Substitutions in a minibinder against a halobacterial MarR family regulator

The starting design was a helical minibinder of 66 residues that lay with its second and third helices against a MarR family transcriptional regulator from Halobacteria. All structures and effects on binding described here were computed by a structure prediction model, not measured in a laboratory.

Target sequence, possibly a single domain of the protein: MAGITDPRPPLPEWIRECYDLLCSHADPPDNGKAAVQVIEYDDATDVLLSDSELALEQRDVEYALTRLLERGYFYEVEGELRVTSPEEQC

Starting binder: SMSREELERKLESILNKVEERFKKGLISEEKFNSLMQIIEDLAKYGEYNVSAQAVVNYLYEYFSQQ

The predicted pose of the binder on its target:
């Protein structure tokens, strides 16, 4: 059955888990006047490094964030990662 | 790696689709405002910002399925 598909390249499972964790920590529009979910880059790094289930080191975090940015899961502006989902839920 | 002309063309297409969906009641006002902010950011940063360019291409392709 044909339907709307996500055109972004798929992520390795452990990087998908990073993405999901970061989205759960991203500030909703009530973080100031921005209408977009955001998380500061340094806060995102801390969230990923602190998660005991992922057990990531600094270089793992840097690699995951690089993949997420290269593949359009976030964009980075002025030290913030901004969520890009066009869907009603994020 | 994305020209200003290509950026503007893709953003115009994305914008038209977002407005069309909102007019038809297919997206909420909250999501519409979010997408409008994203489009504004992409217009501002997309010529030189690699992650923004990836998002332009993603949204262009996403909305082309509509």
């Amino acid at each position: 059955m044909a339907g709307i598909t996500d055109p972004r390249p798929p992520l390795p499972e452990w990087i998908r888990e990073c993405y999901d964790l970061l989205c759960s920590h991203a500030d909703p529009p009530d973080n100031g006047k921005a209408a977009v979910q955001v998380i500061e880059y340094d806060d995102a790094t801390d969230v990923l490094l602190s998660d005991s289930e992922l057990a990531l080191e600094q270089r793992d975090v840097e690699y995951a964030l690089t993949r997420l940015l290269e593949r359009g899961y976030f964009y980075e502006v002025e030290g913030e990662l901004r969520v890009t989902s066009p869907e009603e839920q994020c | 790696s994305m020209s200003r002309e290509e950026l503007e063309r893709k953003l115009e297409s994305i914008l038209n689709k977002v407005e069309e969906r909102f007019k038809k009641g297919l997206i909420s006002e909250e999501k519409f405002n979010s997408l409008m902010q994203i489009i504004e950011d992409l217009a501002k940063y997309g010529e030189y910002n690699v992650s923004a360019q990836a998002v332009v291409n993603y949204l262009y392709e996403y909305f082309s399925q509509q």

In helix 2, binder I38 lay against target V36, Y75 and T84, while binder D41 formed a hydrogen bond with target Y75 and a salt bridge with target R82. Binder L35, Y58, L59, Y62 and F63 gathered around target P86, a loop residue. Each step made substitutions in the incumbent, the best binder design so far.

1. On the matter of E47L and Y58F, predicted binding improved. Binder position 47, in a loop, had no steady target contact with either side chain. In helix 3, F58 kept the tyrosine's contacts with target P7, R8 and P86, suggesting that the hydroxyl was dispensable. The contacts did not explain the gain. Both substitutions were carried forward.

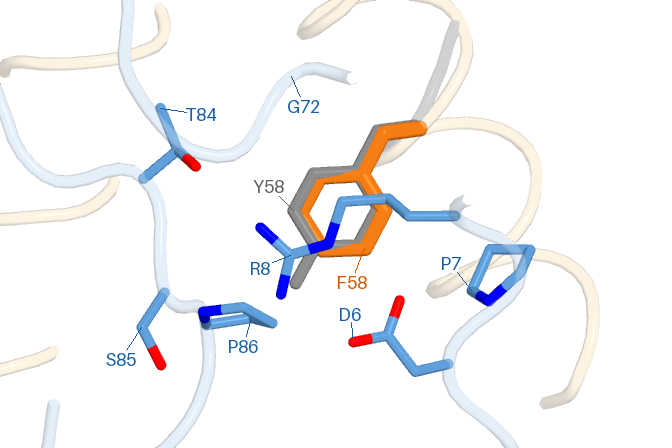
Y58F near target P7, R8 and P86, with the old side chain gray, the new one orange and target residues blue. Here and below, any dashes link polar atoms that lie close in one sampled model; the text counts only contacts that most of the models share.

2. Per the model, K31G with V55A probably enhanced recognition of the target. In helix 2, glycine gave up the lysine's hydrogen bonds to the backbone of target S85 and E87. In helix 3, A55 still touched target Y75 and T84, which gained contacts with binder L42 and F58, respectively. The smaller side chain may have let the helices settle closer, although its effect was not isolated. This variant became the incumbent.

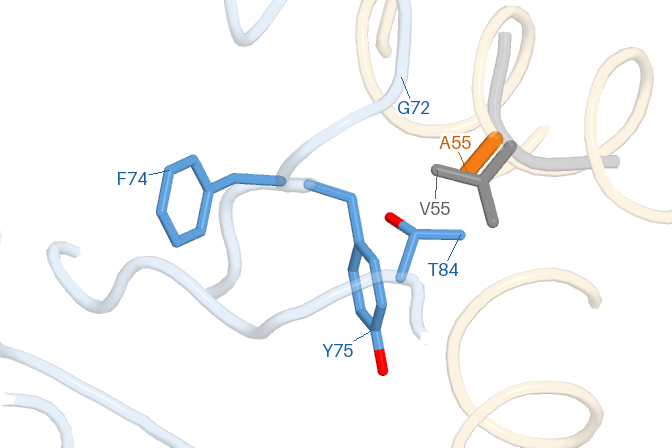
V55A beside target G72, Y75 and T84.

3. Summary for G46A and S51R: a predicted improvement. Binder position 46, in helix 2, remained without a steady partner. In helix 3, R51 kept contact with target L69 but lost the serine's contact with target Y75 and its hydrogen bond to the backbone of target E76. Binder A54 and A55 gained contacts with target E70 and G72, respectively, which may have compensated. Both substitutions were retained.

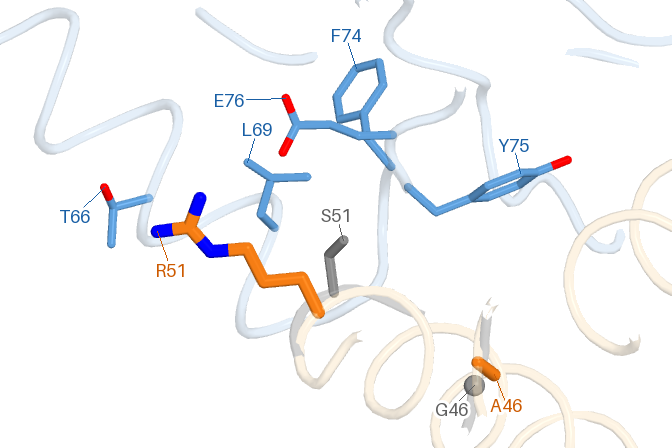
S51R and G46A with target L69, Y75 and E76.

4. With L35M and F63K, predicted binding suffered greatly. In helix 2, M35 still touched target P86, but K63 in helix 3 replaced aromatic packing against that proline with a hydrogen bond to its backbone. Binder S28 also lost a hydrogen bond to target E88. A charged side chain was plausibly poor cover for the nonpolar proline ring. The incumbent stood.

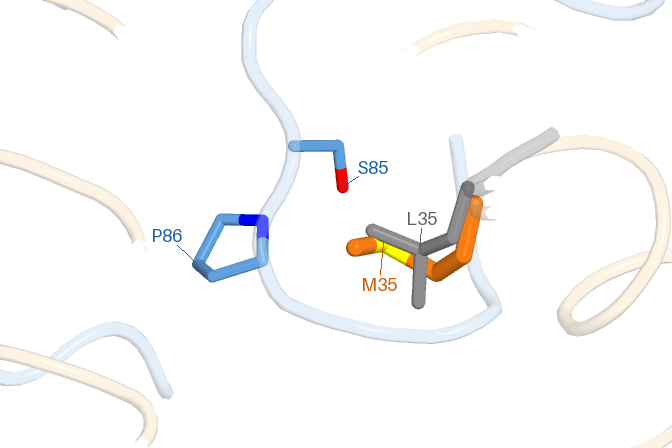
L35M beside target S85 and P86.

5. Per the model, L42K with A55I probably impaired recognition severely, and neither was kept. Binder L42 had touched target Y75, and binder A55 had fitted against target G72, Y75 and T84. The variant could not be placed reliably, so its contacts were unknown. A partly buried charge or crowding at binder position 55 could have been responsible.

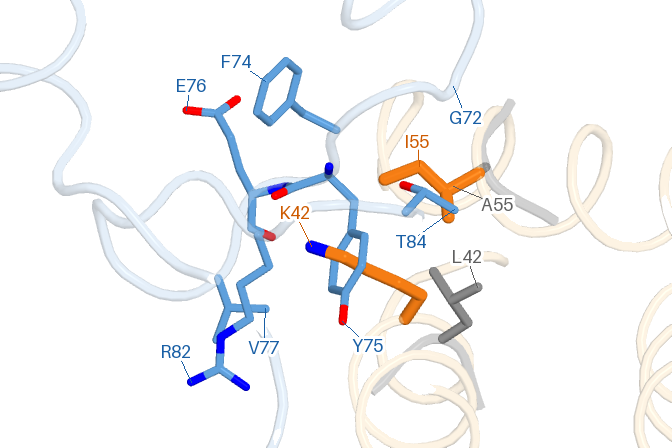
A55I and L42K laid onto the incumbent's pose, near target G72, Y75 and T84.

6. Summary for Y62F and F63G: a large predicted setback. Near the end of helix 3, binder Y62 had touched target T5 and P86 and hydrogen-bonded to target E87, whereas phenylalanine only grazed target T5 and D6. Glycine removed the neighbouring ring's contact with target P86. Losing both aromatic contacts probably loosened the hold on this loop, and the pair was dropped.

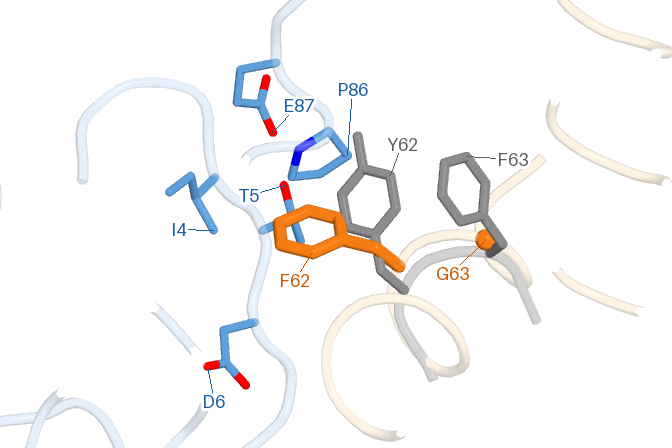
Y62F and F63G with target T5, P86 and E87.

7. As for I38E and Y62T, modelled binding suffered badly. Binder E38 reached target S85 and bonded to its backbone, abandoning the isoleucine's contacts with target V36, Y75 and T84, a patch that probably suited a nonpolar group better. Binder T62 still touched target P86 but lost the hydrogen bond to target E87. The incumbent was unchanged.

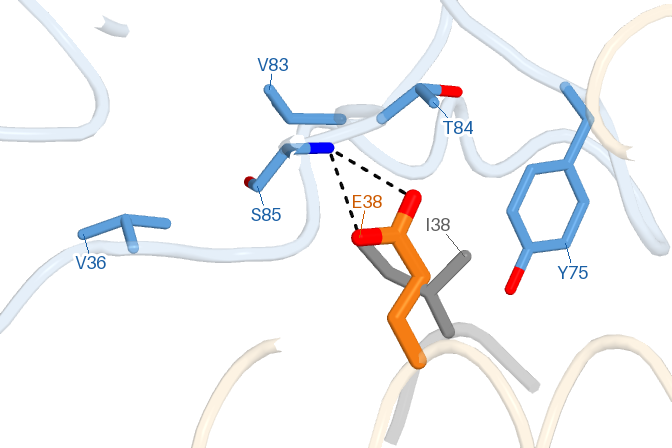
I38E among target V36, Y75, T84 and S85.

8. Per the model, E30D with R51H probably left recognition about the same. In helix 2, D30 kept a negative charge near the similarly charged target E88. Binder H51 preserved the contact with target L69 and added a hydrogen bond to target E76, while binder A54 and F58 lost contacts with target E70 and G72. These changes may have cancelled out, and the incumbent stayed.

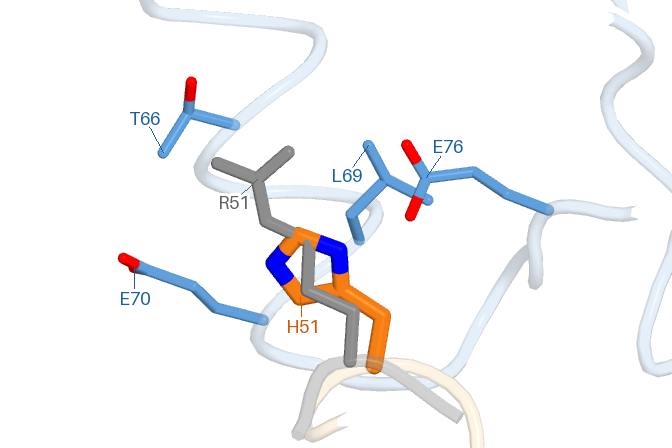
R51H near target L69 and E76.

9. Summary for D41T and F58Y: a predicted setback. Binder T41 still lay against target Y75, but the neutral side chain lost both the hydrogen bond to it and the salt bridge with target R82. Binder F58 by now contacted target I4, G72, Y73, T84 and P86, and tyrosine kept most of these. The lost polar interactions were a plausible cause, though not an isolated one. Neither substitution was kept.

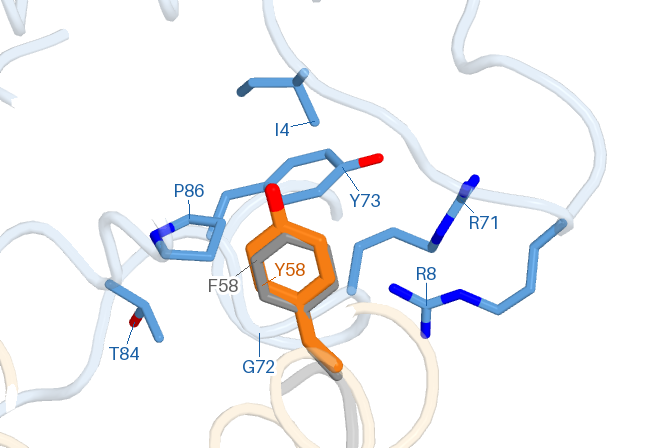
F58Y among target G72, Y73, T84 and P86.

10. On the matter of I38M and A55N, predicted binding suffered. Both binder positions kept their partners, with methionine also reaching target S85 and asparagine forming hydrogen bonds to target T84 and the backbone of target G72 and F74. However, binder L35 lost target P86, and binder A54 lost target E70. The new bonds may not have repaid the cost of burying a larger, polar group. The pair was discarded.

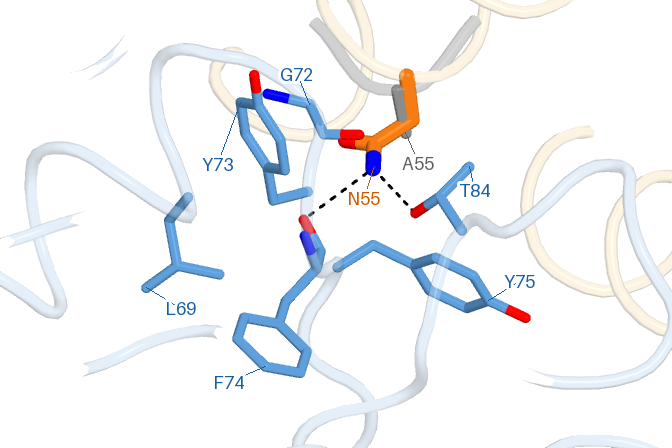
A55N beside target G72, F74, Y75 and T84.

11. According to the model, Q37S with D41L probably impaired recognition greatly. Binder Q37, in helix 2, had rested against target V36, and leucine could not reproduce the polar bonds from binder D41 to target Y75 and R82. No dependable arrangement emerged, so any explanation rested on the old contacts alone. The incumbent remained.

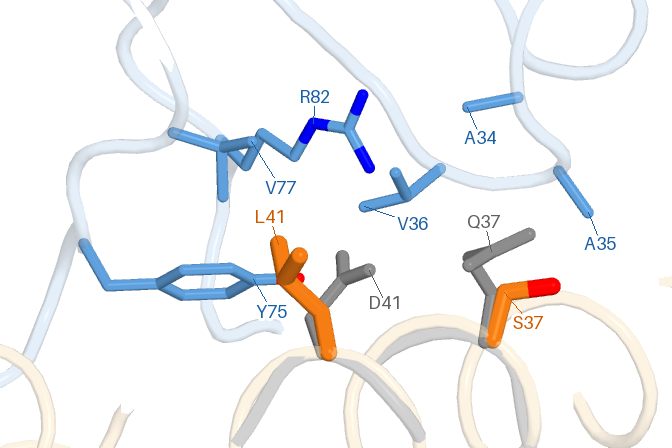
D41L and Q37S laid onto the incumbent's pose, near target V36, Y75 and R82.

12. Summary for F58R and Y62R: a computed setback. Binder R58 formed a hydrogen bond with target Y73 and a salt bridge with target E88, while binder R62 bonded to target S85 and the backbone of target P86. Neither covered that proline as the aromatic rings had, suggesting that polar links were an inadequate replacement. Neither was retained.

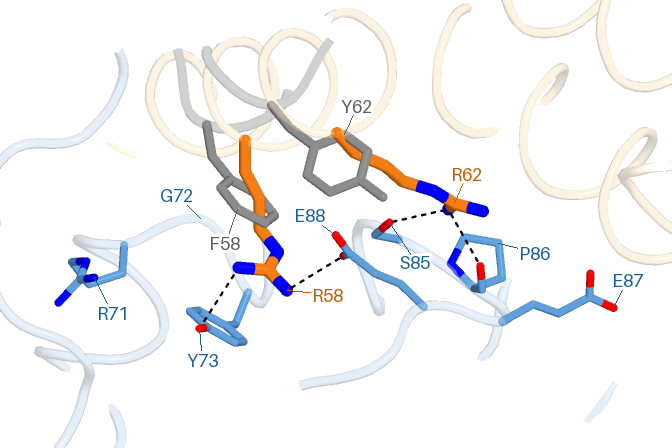
F58R and Y62R with target Y73, S85, P86 and E88.

13. With S34L and Y62R, expected binding suffered sharply. In helix 2, leucine traded the serine's hydrogen bond to the backbone of target A35 for nonpolar contacts with target A35, V36 and P86. Binder R62 bonded to target S85 but lost the tyrosine's partners. The binder shifted, perhaps reflecting both added bulk and a lost anchor, and the variant was set aside.

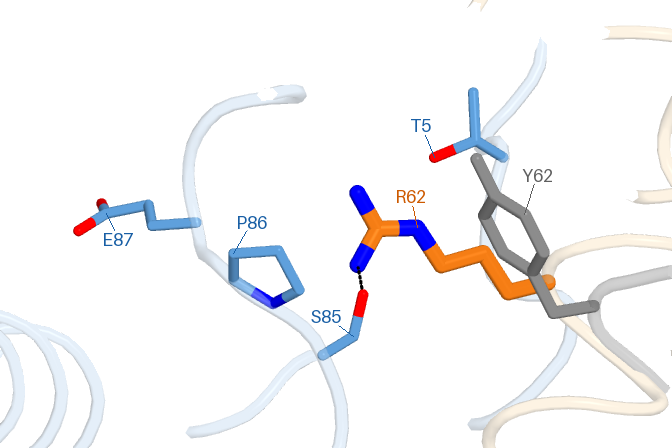
Y62R near target S85, P86 and E87.

14. Per the model, D41E with F63L probably impaired recognition. The longer acid at binder position 41 preserved the interactions with target Y75 and R82, whereas binder L63 no longer held contact with target P86. That loss offered the more visible explanation, although a cost from the more flexible glutamate could not be excluded. The incumbent stood.

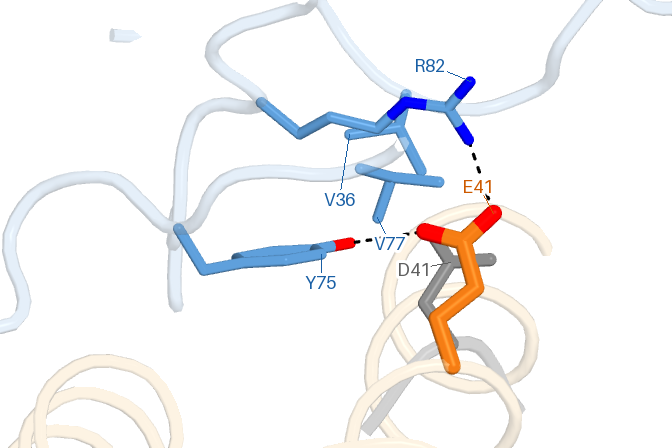
D41E beside target Y75 and R82.

15. Summary for D41Y and F58L: a large predicted setback. Tyrosine removed the charge that had paired with target R82, and leucine removed the ring that had lain against target Y73, T84 and P86. Both helices may have lost their hold, but the modelled complex was too uncertain to show new contacts. The pair was dropped.

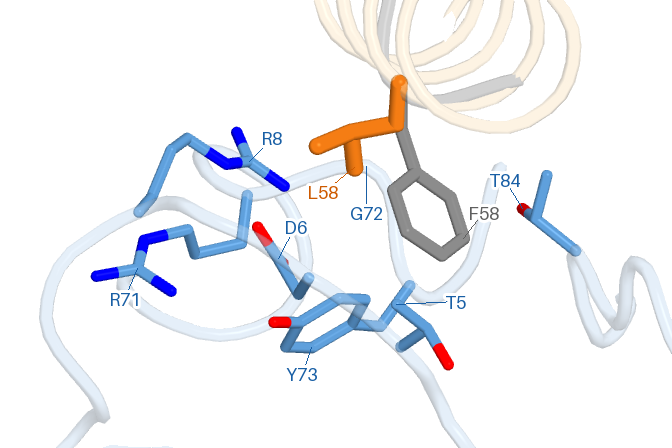
F58L laid onto the incumbent's pose, near target G72, Y73 and T84.

16. As for Y45M and A52L, modelled binding suffered. In helix 2, M45 kept the contact with target V77. In helix 3, L52 pressed against target Y75, which alanine had only brushed, while binder L42 lost that same partner and binder I38 lost target T84. The leucine may have displaced existing packing. Neither substitution was carried forward.

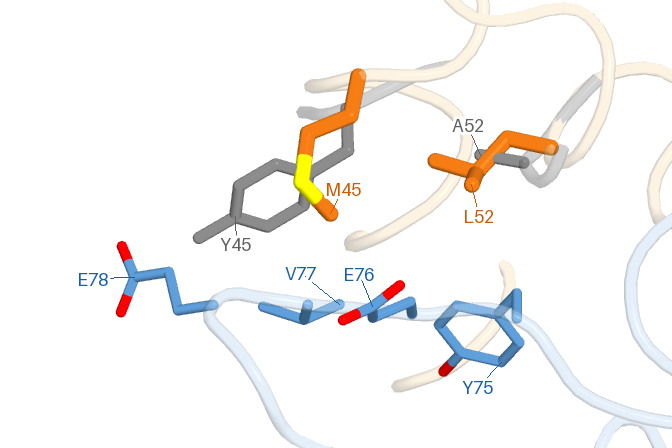
Y45M and A52L with target Y75 and V77.

17. Per the model, F58L with L59S probably impaired recognition severely. Binder L58 touched target I4, D6 and Y73 but no longer target G72, T84 or P86. Binder L59 had covered target T84 and P86, whereas serine only skimmed the threonine. Together the substitutions appeared to hollow out the nonpolar face of helix 3, and the incumbent was kept.

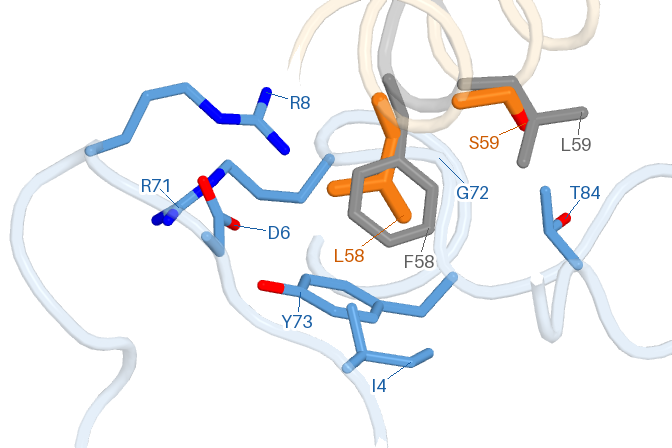
F58L and L59S near target I4, Y73 and T84.

18. Summary for E30Q and F58A: a predicted setback. Binder Q30 touched target E88 without the former like-charge pairing, but binder A58 reached only target R8 and lost all of the ring's partners. Any relief of repulsion was apparently outweighed by lost packing. The variant was not retained.

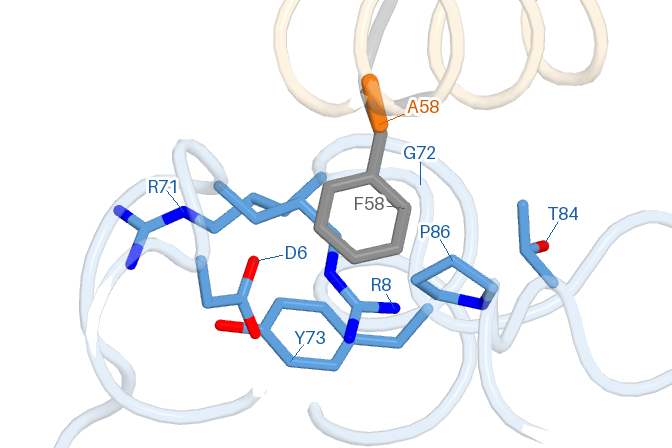
F58A with target R8, G72, Y73 and P86.

19. On the matter of A54T and F58E, predicted binding suffered greatly. In helix 3, T54 kept the contact with target E70. Binder E58 formed a salt bridge with target R8 but left target Y73, T84 and P86. The binder moved, and helix 2 lost contacts made by its S34, L35 and Q37. The charge may have drawn it into a poorer position. The incumbent stayed.

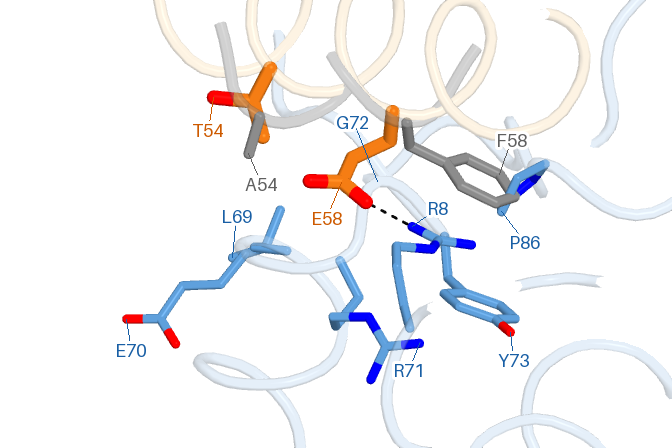
F58E and A54T with target R8, E70, R71 and G72.

The best design overall came from step 3 and carried K31G, G46A, E47L, S51R, V55A and Y58F. It was predicted to bind far better than the starting design, with a confidently modelled interface.

Final binder: SMSREELERKLESILNKVEERFKKGLISEEGFNSLMQIIEDLAKYALYNVRAQAAVNFLYEYFSQQ

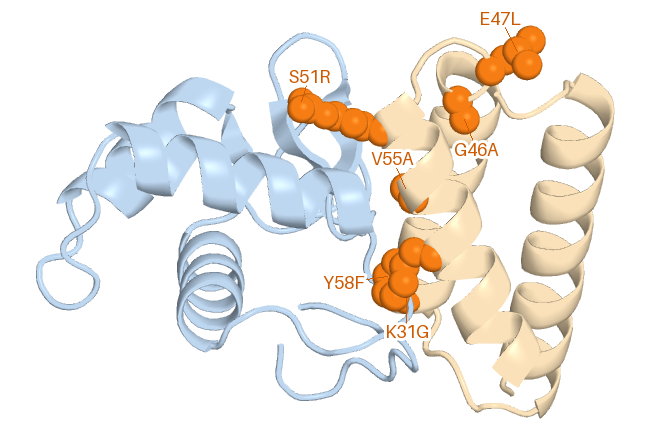
The whole final complex, with the target pale blue, the binder pale orange and side chains that differ from the start as orange spheres.

Because substitutions came in pairs, preferences at single positions remained inferences. Around target T84 and P86, the predictions favored a nonpolar, largely aromatic cover made of binder L35, F58, L59, Y62 and F63, with the tyrosine also bonding to target E87. Around target Y75, they favored nonpolar I38 and L42 on the binder, a small alanine at binder position 55, and aspartate at binder position 41 to engage both target Y75 and R82. Binder position 51 appeared to accept either arginine or histidine.

The predictions argued against removing the rings at binder positions 58, 62 and 63, removing the acid at 41, placing charges at 38 or 42, and adding bulk at 52 or 55. Variants that gained hydrogen bonds or salt bridges at the expense of aromatic packing around target P86 were consistently predicted to bind less well.